# Nanobody substitutions against ribosomal protein bL17

The target is large ribosomal subunit protein bL17 from Prochlorococcus marinus: MRHQLRIPLLSKPADQRKALLRGLTTQLIREGRVTTTKARAKALRNEAERMISLAKDGSLASRRRAIGYIYDKKLVHSLFEKAKERYGDREGGYTRIVRTVSRKGDNAQMAIIELV

Starting nanobody, numbered sequentially along the chain: QVQLVETGGGLVQPGGSLRLSCTASGFDFDYYWMNWVRQAPGKGLEWLSGISVSGRGTYYADSVKGRFTISRDNAKNTLYLQMNSLQPDDTAVYFCAKDTFIGFPIPGDLSGLAYWGQGTQVTVSS

Folding the sequences together gives this model.
Amino acid sequence: MRHQLRIPLLSKPADQRKALLRGLTTQLIREGRVTTTKARAKALRNEAERMISLAKDGSLASRRRAIGYIYDKKLVHSLFEKAKERYGDREGGYTRIVRTVSRKGDNAQMAIIELV
Amino acid sequence: QVQLVETGGGLVQPGGSLRLSCTASGFDFDYYWMNWVRQAPGKGLEWLSGISVSGRGTYYADSVKGRFTISRDNAKNTLYLQMNSLQPDDTAVYFCAKDTFIGFPIPGDLSGLAYWGQGTQVTVSS
């Protein structure tokens, strides 16, 4: 009888990038600012503004999507309670990015992304 | 029981500086955003500044941006406000305040601030 072993699925670069972005998005919402690479800051902008748009919508479906991305139910609750008051007059533009000094070691272009 | 005690107020000349401190007890200080609020004589409450749990996210009202710096020392359960370039219209009672929510605050929103100190008087006068 031949026993076929499947090699466990290793984390792919895209999966690692997704996990990193989810963590950074959660940190940005929790802390209000994140220092990271310029490339990551641009990707983080898209995700953070999507989360804020979900919170402005406020539906049960939007809440479920935000919880599925952020994982911190208390943070999602806070975001959904406050997003309309903070961003109700805006359509997009909930973040800003400012470049900073390059990271030592690999000279990565660094930036600060902040909630407006 | 939540306690917030502000110190460091006093009389200062225009252009001068003061550093306010707020010592916190009765809650997990490093788990909450903290805020500074002031009330000038005969005026309503004005939100000045907020700081994230790690101290890396800082927010300021336009009226104090560039002159005031909020910081925190989580090991000492202490919130700070460095106030530079003080002017007579900065005369007020200054309060520190704890948010009721963990995480994402609304700068300028006083409605989420559940616990307040007794305040410290700052007077800017020649």
């Amino acid at each position: 009888m031949r026993h076929q072993l499947r090699i466990p699925l290793l984390s792919k670069p895209a999966d690692q990038r997704k996990a990193l972005l989810r963590g950074l998005t959660t940190q940005l919402i929790r802390e209000g600012r994140v220092t990271t690479t310029k490339a990551r800051a641009k990707a983080l902008r898209n995700e953070a503004e999507r989360m804020i748009s979900l919170a402005k919508d406020g539906s049960l479906a939007s809440r479920r999507r935000a919880i599925g991305y952020i994982y911190d139910k208390k943070l999602v609750h806070s975001l959904f309670e406050k997003a309309k008051e903070r961003y109700g007059d805006r359509e997009g533009g909930y973040t800003r990015i400012v470049r900073t000094v390059s990271r030592k070691g690999d000279n990565a272009q660094m930036a600060i992304i902040e909630l407006v | 029981q939540v306690q917030l005690v502000e110190t460091g107020g006093g009389l200062v000349q225009p252009g001068g500086s003061l550093r306010l401190s707020c010592t916190a007890s009765g809650f997990d200080f490093d788990y909450y955003w903290m805020n500074w609020v002031r009330q000038a004589p005969g005026k309503g409450l004005e939100w000045l500044s907020g700081i994230s749990v790690s101290g890396r996210g800082t927010y300021y009202a336009d009226s104090v941006k560039g002159r005031f710096t909020i910081s925190r020392d989580n090991a000492k359960n202490t919130l700070y406000l460095q106030m530079n370039s003080l002017q007579p219209d900065d005369t007020a009672v200054y309060f520190c305040a704890k948010d009721t929510f963990i995480g994402f605050p609304i700068p300028g929103d006083l409605s989420g601030l559940a616990y307040w100190g007794q305040g410290t008087q700052v007077t800017v006068s020649s």

All structures and binding effects described here are computed predictions, not experimental measurements.

## Round 1: S52K, F104V, I106Y

The binder receives S52K in CDR2 and F104V and I106Y in CDR3. The starting design, which is the first reference, cannot be placed reliably on the target, so the old residues' contacts are unknown. The predicted effect is negative, and the substitutions are dropped. The variant's placement is also uncertain, leaving no contacts to explain the result.

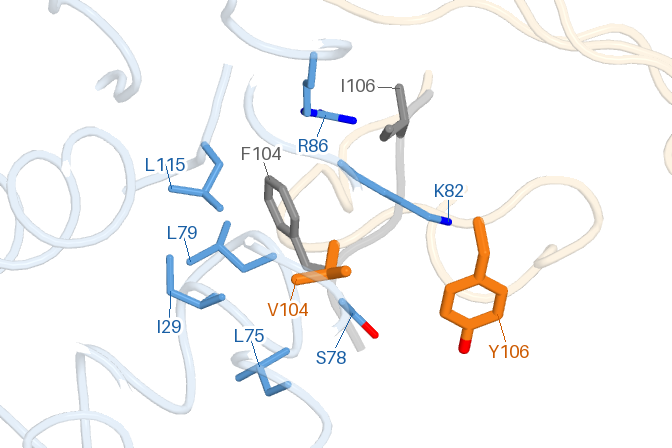
F104V and I106Y near target I29, L79, K82 and R86, with old side chains gray, new ones orange and target residues blue. These views use one predicted model apiece and draw its polar contacts as dashes; only those that persist from model to model count as bonds in the text.

## Round 2: R56V, D109R

R56V removes a positive charge from CDR2, and D109R reverses a charge in CDR3. Neither old residue has assignable contacts. The modelled interface improves, and this design becomes the reference. V56 rests against target E31, while R109 forms a salt bridge with target E85. Replacing an acid near E85 plausibly turns repulsion into attraction, although either substitution could be responsible.

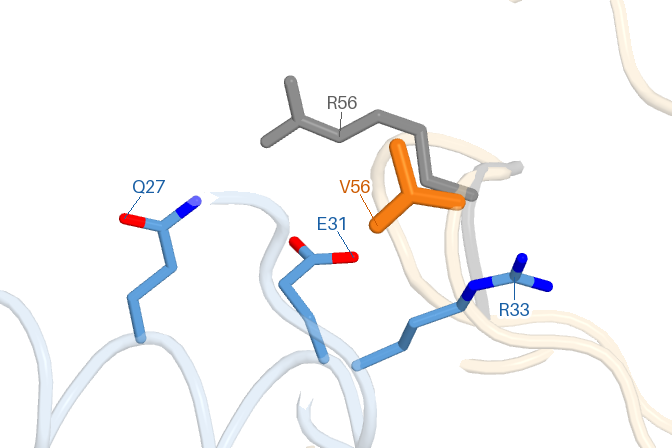
R56V beside target Q27, E31 and R33.

## Round 3: G55K, G57N

G55K and G57N replace CDR2 glycines that graze target E31 and, for G57, target R33. The modelled interaction gets weaker, so both glycines stay. K55 finds no lasting partner, while N57 hydrogen-bonds to target E31 and R33. Some contacts appear elsewhere, but binder W33 loses its hold on target R30 and E31, suggesting that the added side chains shift the fit.

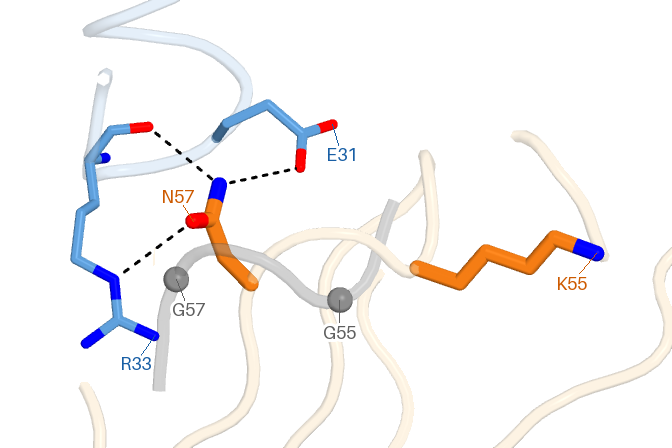
G57N and G55K with target E31 and R33.

## Round 4: V53H, V56E, I102D

V53H, V56E and I102D make three hydrophobic positions polar. V53 lies against target R30 and V56 against target E31, while I102 touches target K74 and L75 and hydrogen-bonds through its backbone to target S78. The set is predicted to destabilize the complex and is discarded.

H53 bonds to the backbone of target R30, E56 stays against target E31, and D102 forms a salt bridge with target K74. Two adjacent glutamates, plus lost packing at binder positions 101 and 102, may outweigh the new bonds.

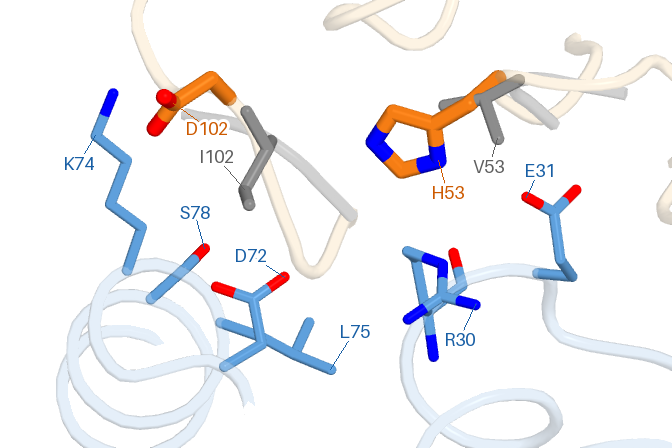
I102D and V53H among target R30, E31, K74, L75 and S78.

## Round 5: Y31E

Y31E replaces a CDR1 tyrosine that has no consistent target contact. The predicted effect is slightly positive, and the substitution joins the reference. Binder E31 only brushes target K74, so a loose attraction between opposite charges may account for the small gain.

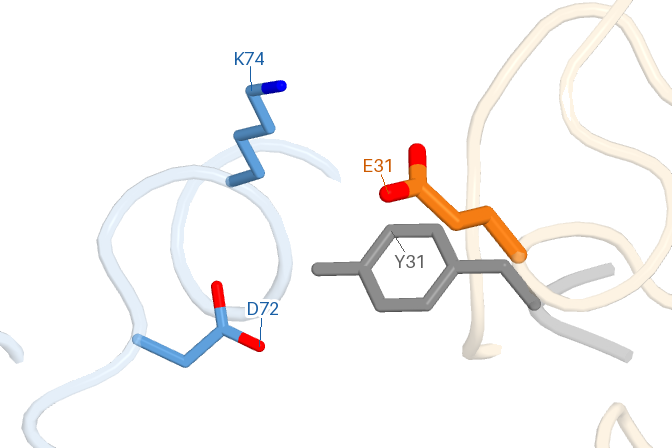
Y31E near target D72 and K74.

## Round 6: S54H, P107W

S54H replaces a serine that hydrogen-bonds to target E31 through both side chain and backbone, and P107W replaces a proline resting on target R86. The modelled interaction is essentially unchanged, and the reference stands. H54 keeps the backbone bond but trades the other for packing, while W107 still meets R86. Gains and losses elsewhere appear to cancel.

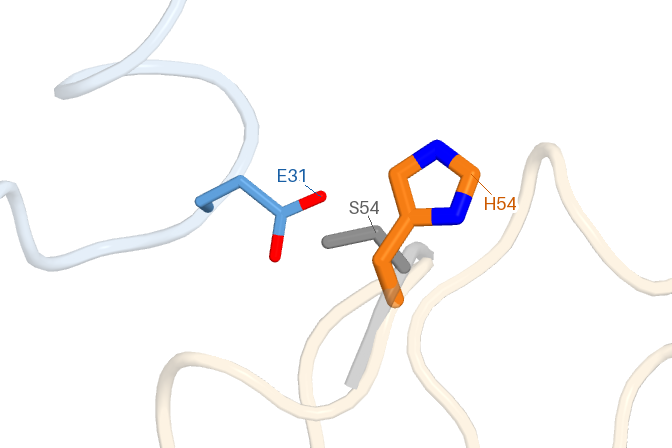
S54H next to target E31.

## Round 7: G57A, F101L, I102V

G57A adds a methyl group, while F101L and I102V trim CDR3. G57 skims target E31 and R33, F101 contacts target H77, E81 and K82, and I102 meets target K74 and S78. By the model, this variant is more likely to bind, and it becomes the reference.

A57 sits against target R33, and L101 against target S78, E81 and K82. V102 preserves the isoleucine's contacts, and binder E31 gains a salt bridge with target K74. Compact hydrophobic groups may fit this target helix better, though no single substitution can be credited.

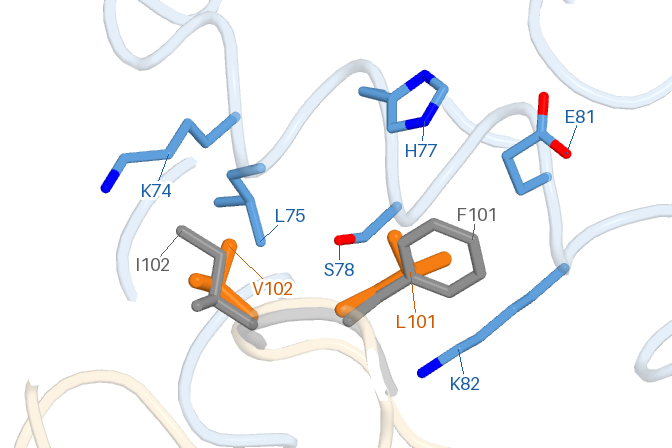
F101L and I102V along target K74, H77, S78, E81 and K82.

## Round 8: V56Y, V102E

V56Y enlarges the valine touching target E31, and V102E charges the one contacting target K74 and S78. The modelled interface deteriorates sharply, and both valines remain.

Y56 reaches target R33, V34 and T35. E102 forms a salt bridge with target K74, but binder E31 loses its own, and binder F104 parts from target I29 and Y87. The two acids may compete for one lysine, while the tyrosine may displace the binder.

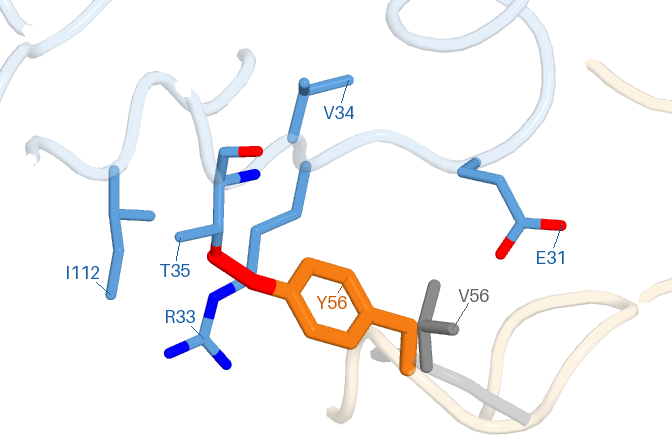
V56Y with target E31, R33, V34 and T35.

## Round 9: D99Y, R109N

D99Y and R109N remove two CDR3 charges. D99 forms a salt bridge with target K82, whereas R109 now makes only marginal contact with target E85. The variant is less likely to bind, by the model, and is set aside. N109 hydrogen-bonds to E85, but Y99 has no stable partner. Losing the K82 bridge is a likely cost, though it is not tested alone.

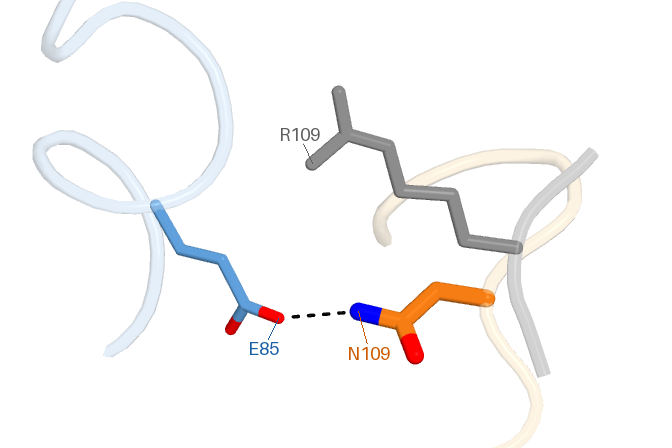
R109N beside target E85.

## Round 10: E31W, V56N, G103Y

E31W replaces the acid paired with target K74, V56N the valine on target E31, and G103Y a glycine lightly touching target R30, L75, S78 and K82. The predicted effect is strongly negative, and none is kept.

W31 hardly reaches K74, the backbone of N56 bonds to target R33, and Y103 presses against R30 and L75. The lost salt bridge and added bulk in a tight space could both contribute.

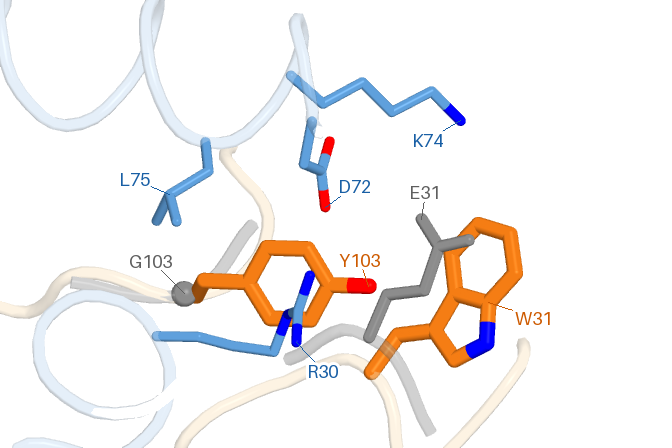
G103Y and E31W with target R30, D72, K74 and L75.

## Round 11: S52I, V53K, L101Y

This round combines S52I, V53K and L101Y. S52 hydrogen-bonds to target E31, V53 touches target R30 and E31, and L101 lies along target S78, E81 and K82. The modelled interaction gets much weaker, and the reference is retained. The binder no longer has a reliable placement, so contacts cannot explain why. A lost hydroxyl, a lysine near R30 and crowding at position 101 are all possible causes.

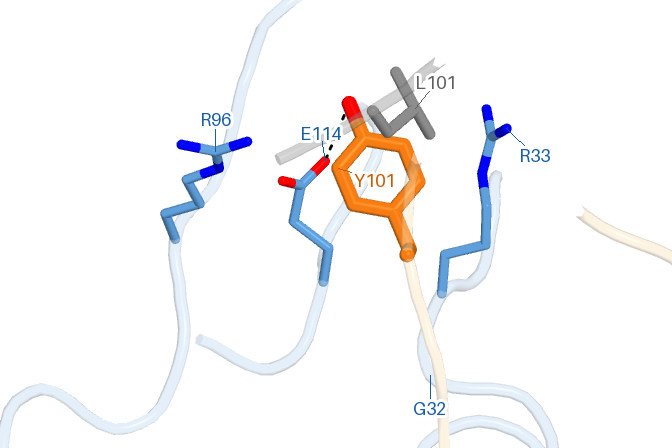
L101Y near target G32, R33, R96 and E114, with the old binder superimposed on the new pose.

## Round 12: P107F

P107F changes the proline lying against target R86. The predicted effect is about neutral, so proline stays. F107 touches the same arginine, as tryptophan does in round 6, suggesting that a larger ring is tolerated here but adds little.

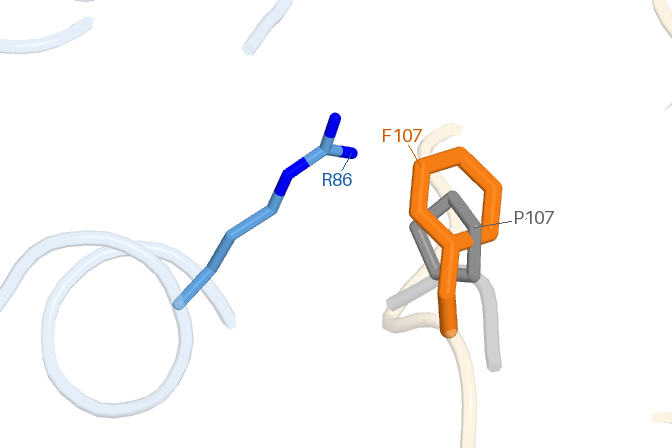
P107F next to target R86.

## Round 13: V53G

V53G removes a side chain that contacts target R30 and E31. The modelled interface improves slightly, and glycine is carried forward. G53 scarcely meets target E31, while binder F104 gains contact with target A83. The local contacts do not explain the gain, though less bulk may let the binder settle better.

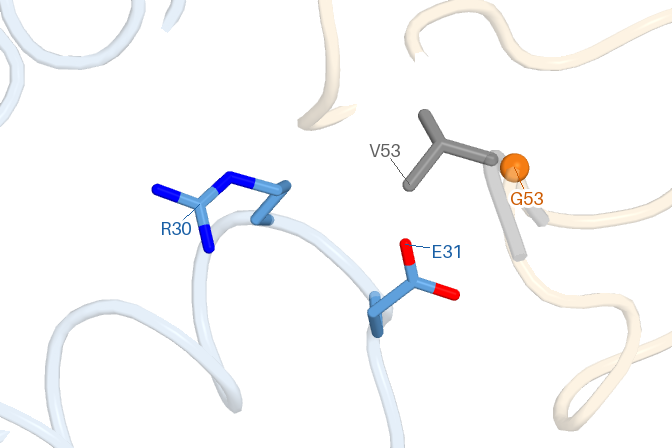
V53G beside target R30 and E31.

## Round 14: S54Q, G112D

S54Q replaces the serine hydrogen-bonded to target E31, and G112D replaces a CDR3 glycine with no persistent contact. The pair is predicted to stabilize the complex and enters the reference.

Q54 keeps the backbone bond and lies against target E31, while D112 joins binder D99 in a salt bridge with target K82. That extra charge pair is a plausible source of the gain, but the two substitutions are not separated.

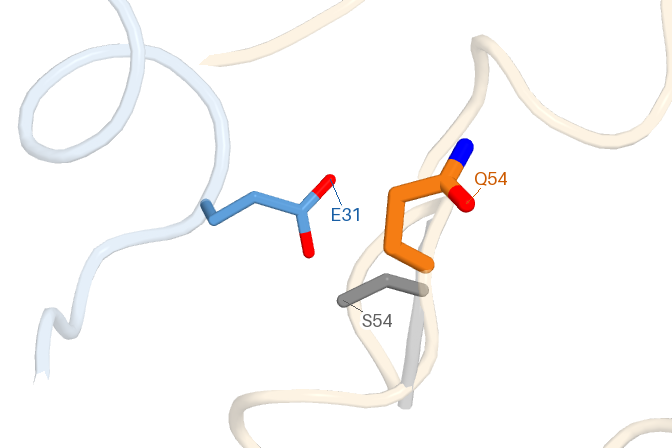
S54Q with target E31.

## The final design

The round 14 design is the best overall and, by the model, far more likely to bind than the start. It carries Y31E, V53G, S54Q, R56V, G57A, F101L, I102V, D109R and G112D.

Final sequence: QVQLVETGGGLVQPGGSLRLSCTASGFDFDEYWMNWVRQAPGKGLEWLSGISGQGVATYYADSVKGRFTISRDNAKNTLYLQMNSLQPDDTAVYFCAKDTLVGFPIPGRLSDLAYWGQGTQVTVSS

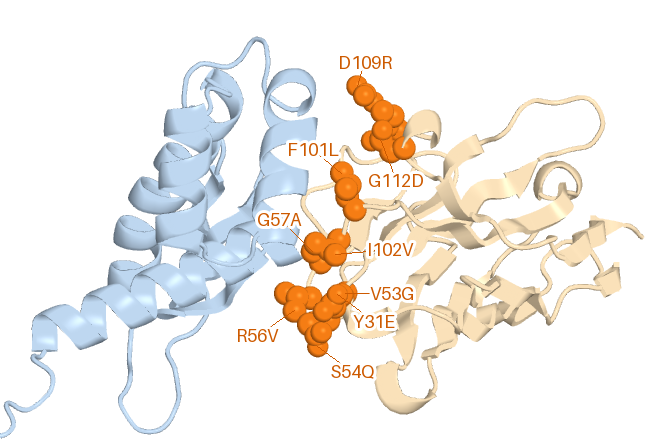
The final complex, with the target pale blue, the binder pale orange and side chains that differ from the start as orange spheres.

## What this target wants from a binder

The predictions favor a hydrophobic CDR3 core bordered by complementary charges. Binder F104 sits among target I29, L79, K82, A83, R86, Y87 and L115, supported by aliphatic side chains at binder positions 101, 102 and 106. Around it, binder E31 pairs with target K74, binder D99 and D112 with target K82, and binder R109 with target E85.

Hydrogen bonds link binder W33 to the backbone of target R30, binder S52 and Q54 to target E31, and binder Y59 and P105 to target R86. The favored CDR2 keeps small residues at positions 53 and 55 through 57.

The predictions disfavor designs with an acid at binder position 102, bulky residues at 53 or 103, polar or aromatic replacements for V56, or the loss of D99, although all of these come from combined substitutions. A new salt bridge or hydrogen bond often brings no predicted benefit when existing packing is lost along with it.